# A nanobody against a Streptomyces YdeI/OmpD-associated protein

The surface covered by this nanobody was a largely helical face of a YdeI/OmpD-associated family protein from Streptomyces anulatus, on which acidic and basic side chains surround a small nonpolar patch. All structures and binding effects described here were computed, not measured.

Target sequence: MRPVGIAVFEARDRDREEKPVWEFDAAQLARFQAEPRAWEWFSGQAPSYRKSAIHYVISAKRDETRERRLDQLIADSLEGVRLKQFRRPGT

Starting nanobody: QVQLQESGGGLVQAGGSLRLSCAASGRPLRAYTVGWFRQAPGKEREFVAAIRLIRDTTKYVDSVKGRFTISRDNSKNTVYLEMNSLKPEDTAVYYCGANRDVSKDLDEPSDVQYWGQGTQVTVSS

Folding the sequences together gives this model.
Amino acid sequence: MRPVGIAVFEARDRDREEKPVWEFDAAQLARFQAEPRAWEWFSGQAPSYRKSAIHYVISAKRDETRERRLDQLIADSLEGVRLKQFRRPGT
Amino acid sequence: QVQLQESGGGLVQAGGSLRLSCAASGRPLRAYTVGWFRQAPGKEREFVAAIRLIRDTTKYVDSVKGRFTISRDNSKNTVYLEMNSLKPEDTAVYYCGANRDVSKDLDEPSDVQYWGQGTQVTVSS
Repeated sequence: MRPVGIAVFEARDRDREEKPVWEFDAAQLARFQAEPRAWEWFSGQAPSYRKSAIHYVISAKRDETRERRLDQLIADSLEGVRLKQFRRPGT
Repeated sequence: QVQLQESGGGLVQAGGSLRLSCAASGRPLRAYTVGWFRQAPGKEREFVAAIRLIRDTTKYVDSVKGRFTISRDNSKNTVYLEMNSLKPEDTAVYYCGANRDVSKDLDEPSDVQYWGQGTQVTVSS
């Protein structure tokens, strides 16, 4: 159990070599989970896809870009399709 | 493919109100941006209002702000345009348009992937 997840995250943020953990922040997660059909579909996808999709969203530097990327991920998940750039070739 | 059908147009006196509906079939609109455009005789189709359904964010052309409201009912797969304080210059054929690509703001006709067939609104003096 990670009751001090914020504290752990802050300790890791002090490490200059630390790579970002590929997780949605609390607000992003809440937004996604507010669409339960999309969240269930996304949660059922392969771990490699989920990791790539999360990174695509969180790696954007500008708030506006992160929001648009999350919008597209949720919208595609509602349709039961992967983000365009992560779909299998020929699909 | 999503198919869009507008309804609710008609003849109304200036100052009156109408509510337009854009009902969709084929795909749920939840993943789309949906908008209203209008075309008066002899003029180009112009943007009126749009809603990005995933975020409920809306945009309006300045001439309709405060008078028109775009809204949605997910259970009916329908987007609405509530038009109040109508003016003769609002007379046009109103078209519903949609696009699933969230990089498009849907504030230009070229942003529209799917069009409805239109509904006439006539505002008399």

Residues are numbered sequentially along each chain, without an antibody numbering scheme. All substitutions were in the binder, whose three binding loops are CDR1, CDR2 and CDR3. Each mutant was built on and compared with the best design up to that point, called the parent.

## CDR1 and CDR2 on the helical face

The first mutant combined Arg27 to Lys in CDR1 with Arg55 to Trp in CDR2. Arg27 had formed a salt bridge with target Glu79, while Arg55 had paired with target Glu67 and Asp71, close to the like charge of target Arg31. Predicted affinity fell below the parent's. No reliable pose emerged, but tryptophan cannot form salt bridges, which may have mattered.

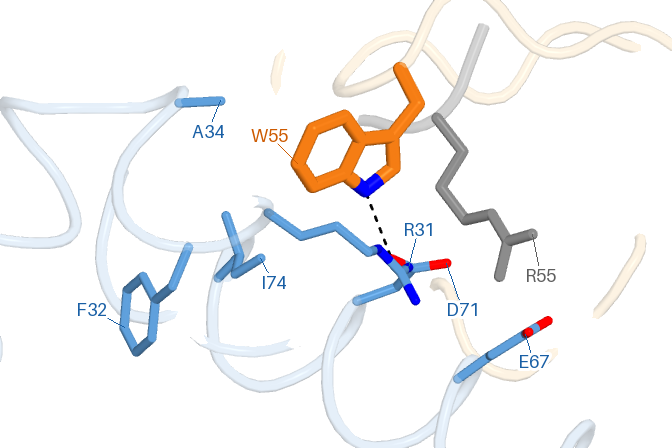
Arg55 to Trp near target Arg31, Glu67 and Asp71, with the old side chain gray, the new one orange and target residues blue. Only one of the repeated predictions is pictured each time, with dashes for its possible hydrogen bonds; the text goes by what most predictions agree on, which may be fewer bonds.

Next came Pro28 to Ile and Ile54 to Leu. Pro28 had grazed target Glu79, and Ile54 had rested on target Glu35, Asp71 and Ile74. In the model, this mutant bound far better, and it became the parent. Leu54 kept the same partners, and Arg55 lost some packing. The Ile28 backbone and binder Tyr32 both gained hydrogen bonds to target Glu79. Proline lacks an amide hydrogen, so replacing it may have let CDR1 engage the glutamate.

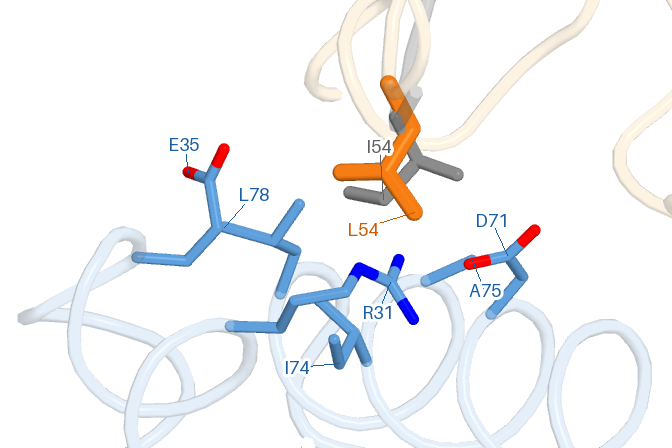
Ile54 to Leu among target Glu35, Asp71 and Ile74.

Arg27 to His was then paired with Thr33 to Asn. Arg27 had lain against target Glu79 in a salt bridge; Thr33 had made no lasting contact. Binding was predicted to tighten, and both substitutions were carried forward. His27 hydrogen-bonded to the glutamate, Asn33 stayed clear of the target, and Leu54 reached target Ala75. A full positive charge seemed unnecessary at position 27.

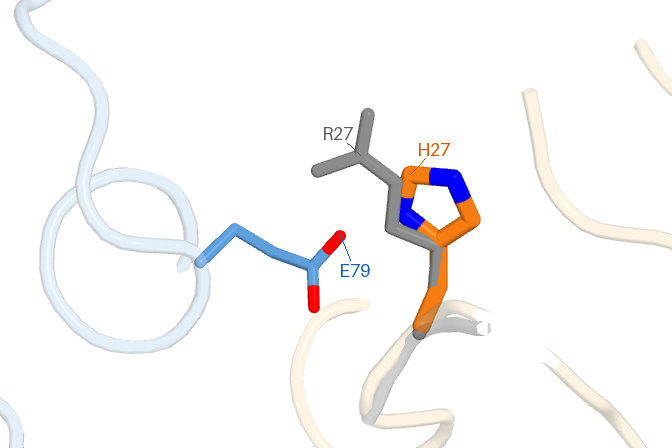
Arg27 to His beside target Glu79.

The following mutant carried Ile28 to Leu and Arg52 to Ser. Ile28 had leaned on target Arg37 while bonding to Glu79 through its backbone. Arg52, initially near target Arg68, no longer had a steady partner. The pair appeared highly favorable to computed binding and gave the new parent. Leu28 preserved the old contacts, and Ser52 made none. Binder Leu53 and Arg100 settled onto target Ala75, and Val102 onto target Arg68, although Leu54 lost some packing and Arg100 its salt bridge to target Glu79. Better loop seating or less charge repulsion could explain the gain.

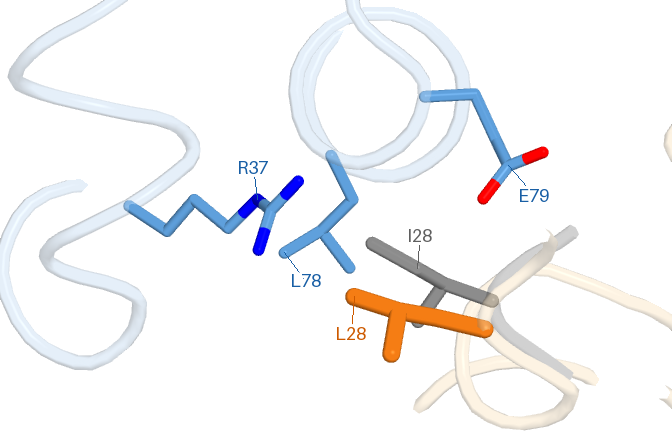
Ile28 to Leu near target Arg37, Leu78 and Glu79.

## CDR3 at target Gln72 and the neighboring loops

Leu28 to Met accompanied Val102 to Pro in CDR3. Leu28 had touched target Arg37 and Glu79; Val102 had covered target Arg68, Asp71 and Gln72, with a backbone hydrogen bond to the glutamine. This mutant was expected to bind worse. Met28 added contact with target Leu78, but Pro102 left Asp71, and the backbones at binder positions 100 and 102 both lost their bonds to target Gln72. Proline's missing amide hydrogen was a likely cause.

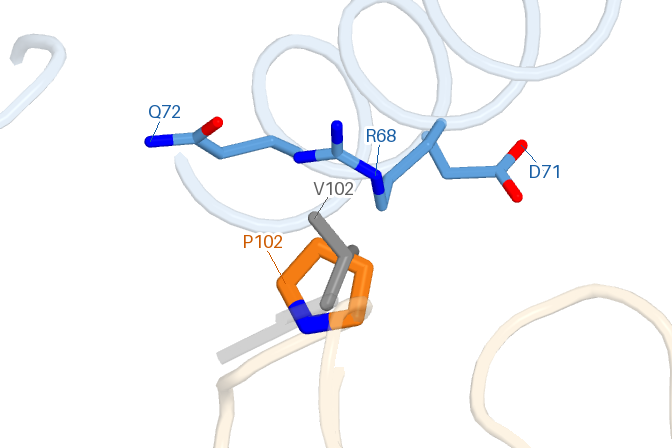
Val102 to Pro against target Arg68, Asp71 and Gln72.

Tyr32 to Asn was tested with Asp101 to Tyr. Tyr32 had lain against target Glu79 and hydrogen-bonded to it, whereas Asp101 had only brushed target Gln72. Modelled affinity stood far below the parent's, and the binder could not be placed with confidence. Asparagine may have been too short to replace the tyrosine.

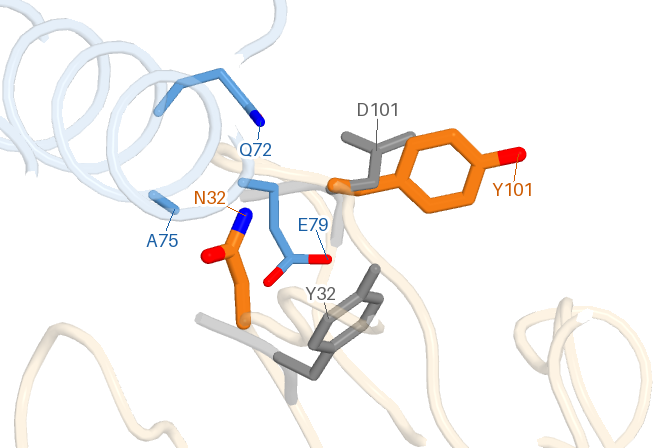
Tyr32 to Asn and Asp101 to Tyr, overlaid on the parent's pose near target Gln72, Ala75 and Glu79.

Asp101 to Tyr was also combined with Leu54 to Pro, which removed a side chain lying on target Asp71 and Ile74. With both in place, predicted binding was much poorer. The pose was again uncertain. Proline could have distorted CDR2, but the shared tyrosine was equally suspect.

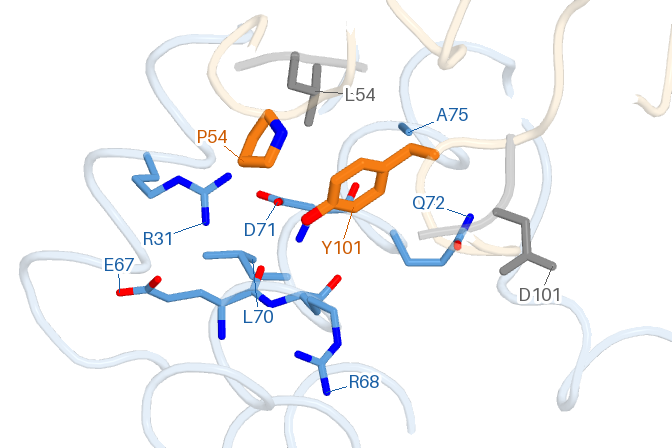
Leu54 to Pro and Asp101 to Tyr, overlaid on the parent's pose near target Asp71, Gln72 and Ala75.

Another mutant joined Arg55 to Asn with Asp101 to Ser, altering the salt-bridge partner of target Asp71 and the residue beside target Gln72. It was computed to bind far more loosely, with no dependable pose. Losing the salt bridge was one plausible cost; Asp101 might also have supported the shape of CDR3.

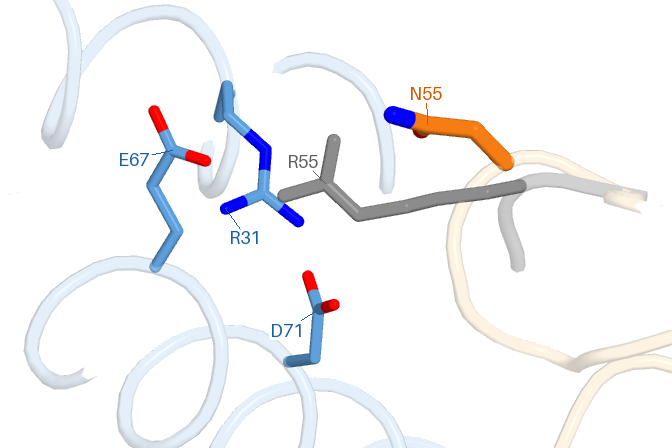
Arg55 to Asn, overlaid on the parent's pose near target Arg31, Glu67 and Asp71.

Ala31 to Gly came with Leu54 to Ile. The alanine had sat on target Ala75 and Leu78, and the leucine on target Asp71 and Ile74. The combination seemed strongly unfavorable in the model. Ile54 kept those contacts and added Ala75, but Gly31 scarcely reached the target, and the Leu28 backbone lost its bond to target Glu79. Removing the methyl group probably left a gap and loosened CDR1.

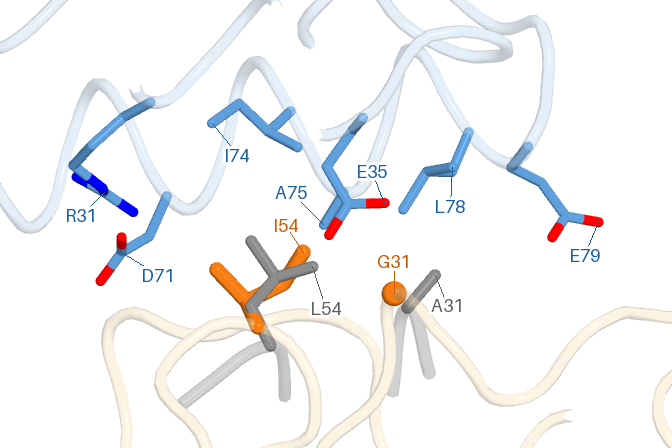
Ala31 to Gly and Leu54 to Ile around target Ile74, Ala75 and Leu78.

Tyr32 to Ser and Asp101 to Glu revisited the hydrogen bond to target Glu79 and the light contact with target Gln72. This mutant was predicted to bind much worse. Ser32 lost touch with the target, Glu101 remained marginal, and Arg100 left target Ala75. A hydroxyl without the ring's reach was apparently insufficient, though the substitution at 101 may have contributed.

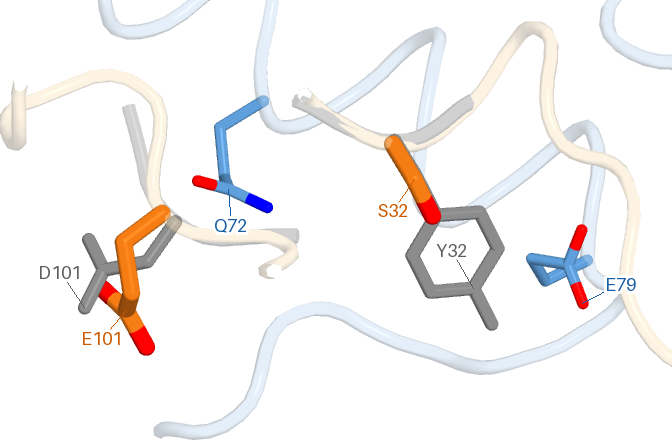
Tyr32 to Ser and Asp101 to Glu near target Gln72 and Glu79.

## The patch around target Ile74, Ala75 and Leu78

Leu28 to Ser and Leu54 to Tyr replaced the leucines resting on target Arg37 and on target Asp71 and Ile74, respectively. Computed affinity dropped far below the parent's. Ser28 only skimmed target Leu78 and Glu79, and Tyr54 lay on target Glu35, Ile74 and Ala75. Binder Ala31 and Leu53 both lost packing, suggesting that the loops no longer sat flush.

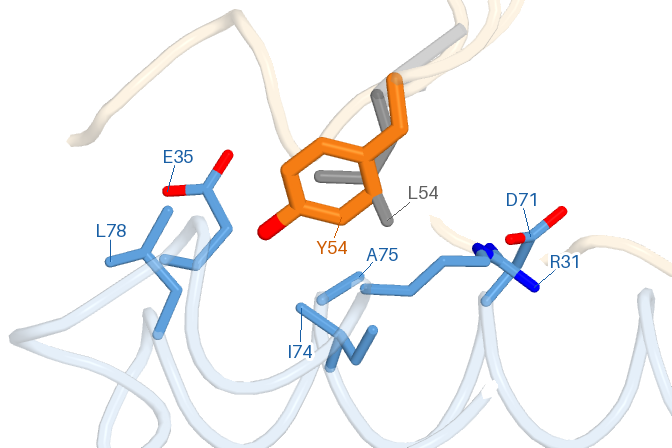
Leu54 to Tyr near target Glu35, Ile74 and Ala75.

Leu54 to Tyr was next paired with Leu53 to Ile, whose original side chain had covered target Asp71 and Ala75. The model indicated weaker binding. Tyr54 hydrogen-bonded to target Glu35, but Ile53 hardly met Asp71. Binder Ala31 again left target Leu78, and the Leu28 backbone released target Glu79. The larger ring may have displaced CDR1.

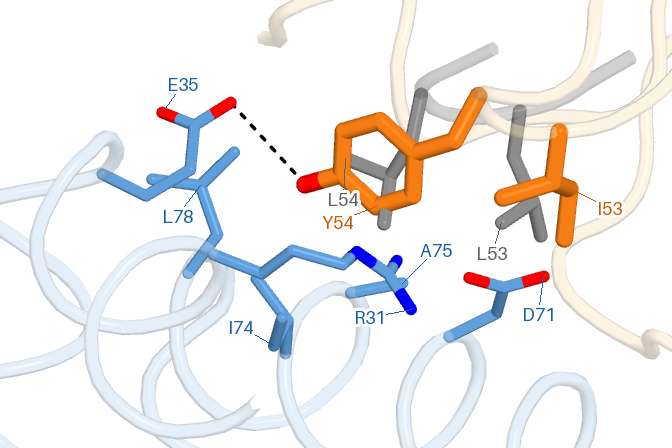
Leu53 to Ile and Leu54 to Tyr near target Glu35, Asp71 and Ala75.

Ala31 to Asp and Tyr32 to Asp changed the residues facing target Ala75, Leu78 and Glu79. Binding was expected to be far looser, and no convincing pose was found. Carboxylates would be poorly suited to a nonpolar patch bordered by a glutamate.

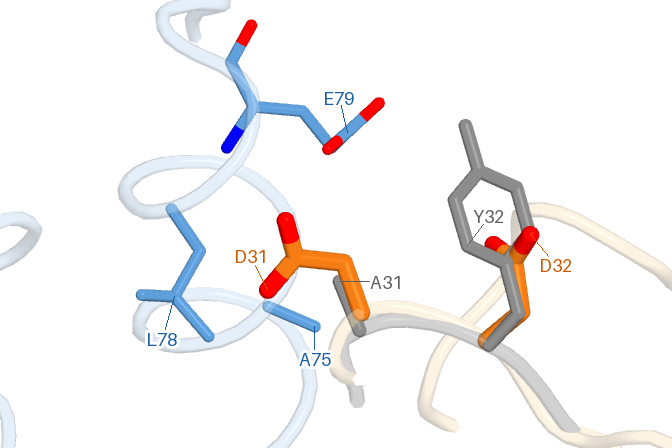
Ala31 to Asp and Tyr32 to Asp, overlaid on the parent's pose at target Ala75, Leu78 and Glu79.

## The arginines facing target Asp71 and Asp76

Arg55 to Tyr and Asp101 to Tyr altered the salt bridge to target Asp71 and the glancing contact with target Gln72. Together they appeared very unfavorable to predicted binding. Without a trustworthy pose, the effects of lost charge and added bulk could not be separated.

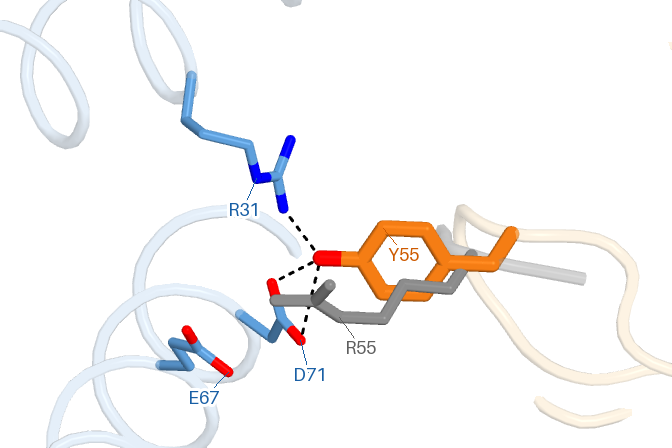
Arg55 to Tyr near target Arg31, Glu67 and Asp71.

Arg55 to Asn, at target Asp71, was then combined with Arg100 to Lys. Arg100 had stretched across target Ala75, Asp76 and Glu79, near Arg87, forming a salt bridge with Asp76 and a backbone bond with Gln72. This mutant bound much worse in the model. Asn55 made no stable contact. Lys100 paired with target Asp76 and Glu79 but lacked the arginine's packing, and the CDR3 backbone bonds to target Gln72 disappeared. Charge alone seemed not to replace arginine, although Asn55 confounded the comparison.

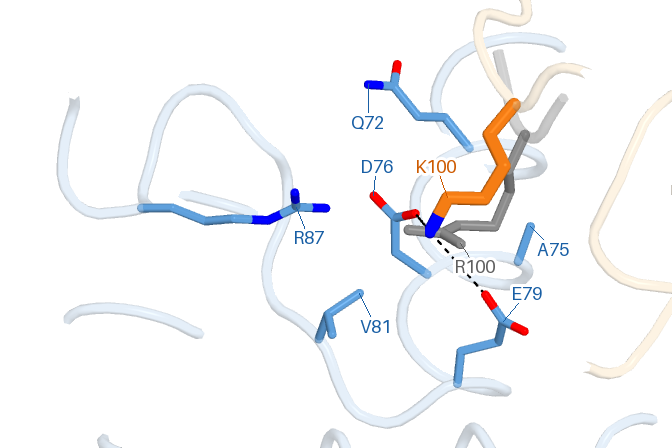
Arg100 to Lys near target Gln72, Asp76 and Glu79.

His27 to Arg reverted a residue hydrogen-bonded to target Glu79, while Arg100 to His changed the partner of target Asp76. Predicted affinity lay far below the parent's. Arg27 regained its salt bridge. His100 touched target Ala75 and hydrogen-bonded to Asp76, but lost the salt bridge and the backbone bond to Gln72. Being shorter and mostly neutral, it probably anchored CDR3 poorly.

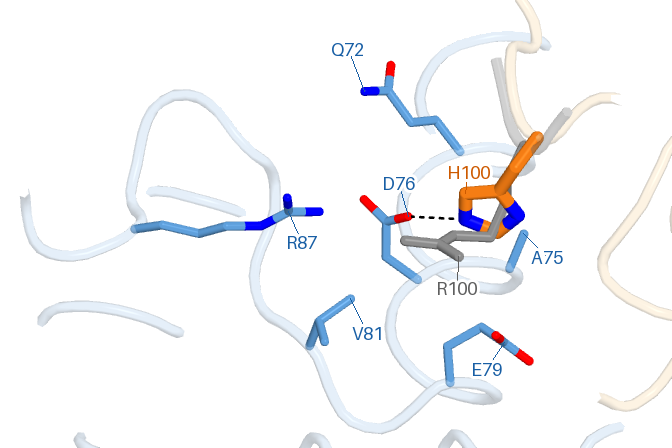
Arg100 to His near target Ala75 and Asp76.

## The rim from target Glu79 to Arg68

Leu28 to His and Ala31 to Leu changed the residues lying on target Arg37 and on target Ala75 and Leu78. With these in place, the nanobody was computed to bind far worse. Leu31 extended to target Glu79, but His28 lost contact, and binder His27 and Tyr32 lost their hydrogen bonds to that glutamate. The leucine may have crowded CDR1 away, which new contacts in the other loops did not offset.

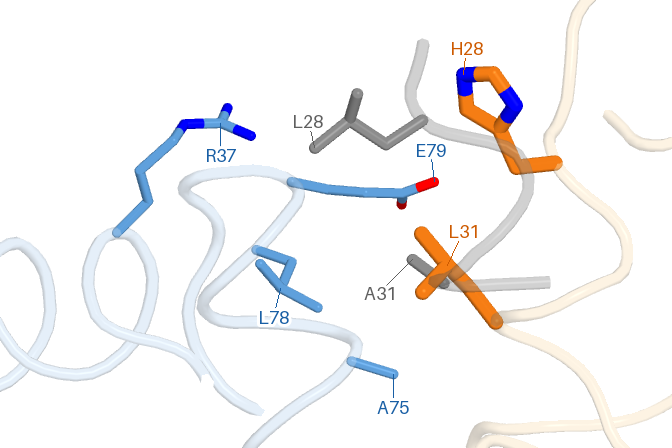
Leu28 to His and Ala31 to Leu near target Arg37, Leu78 and Glu79.

Leu28 to Lys and Tyr32 to Glu replaced residues that had both hydrogen-bonded to target Glu79. Modelled binding was much looser. Lys28 found no steady partner, and Glu32 lay close to the target glutamate. Binder Arg30 switched its salt bridge from target Glu35 to Glu79, approaching Arg37. Like-charge repulsion probably helped rearrange the loop.

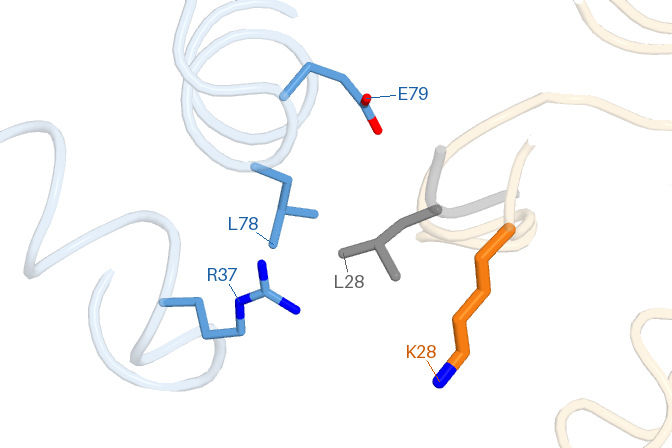
Leu28 to Lys near target Arg37, Leu78 and Glu79.

Leu54 to Arg and Val102 to Ser removed aliphatic side chains from target Asp71 and Ile74 and from target Arg68, Asp71 and Gln72. The pair seemed strongly unfavorable to predicted binding. Yet Arg54 formed salt bridges with target Glu35 and Asp71, and Ser102 hydrogen-bonded to target Gln72 and the Arg68 backbone. These contacts did not explain the decline; lost nonpolar packing and the cost of shedding water may have outweighed them.

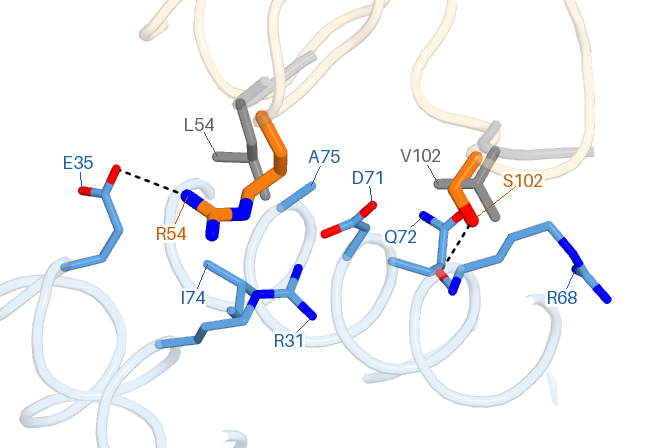
Leu54 to Arg and Val102 to Ser near target Glu35, Asp71 and Gln72.

## What the surface wants

The best design was the parent obtained with Ile28 to Leu and Arg52 to Ser. It differed from the start by His27, Leu28, Asn33, Ser52 and Leu54, had a confidently modelled interface, and was predicted to bind far better.

Final nanobody: QVQLQESGGGLVQAGGSLRLSCAASGHLLRAYNVGWFRQAPGKEREFVAAISLLRDTTKYVDSVKGRFTISRDNSKNTVYLEMNSLKPEDTAVYYCGANRDVSKDLDEPSDVQYWGQGTQVTVSS

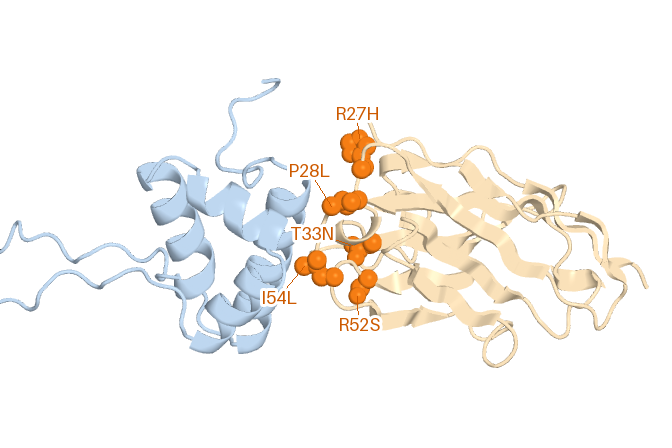
The whole final complex, with the target pale blue, the binder pale orange and side chains that differ from the start as orange spheres.

Because substitutions came in pairs, individual preferences remained inferences. The predictions favored surrounding target Glu79 with hydrogen bonds from binder His27, Tyr32 and the backbone of Leu28, whose side chain lay on target Arg37. On the nonpolar patch they favored alanine at binder position 31 and leucines at 53 and 54, with valine at 102 covering the helix nearby. Binder arginines 30, 55 and 100 supplied salt bridges to target Glu35, Asp71 and Asp76, while the CDR3 backbone held target Gln72.

The predictions argued against proline at binder positions 28, 54 and 102, acids at 31 and 32, and polar side chains in place of Leu28, Leu54 or Val102. They also discouraged resizing Ala31 or replacing Tyr32, Arg55 or Arg100. Every mutant lacking Asp101 fared much worse despite that residue's slight contact, so it too was best left alone.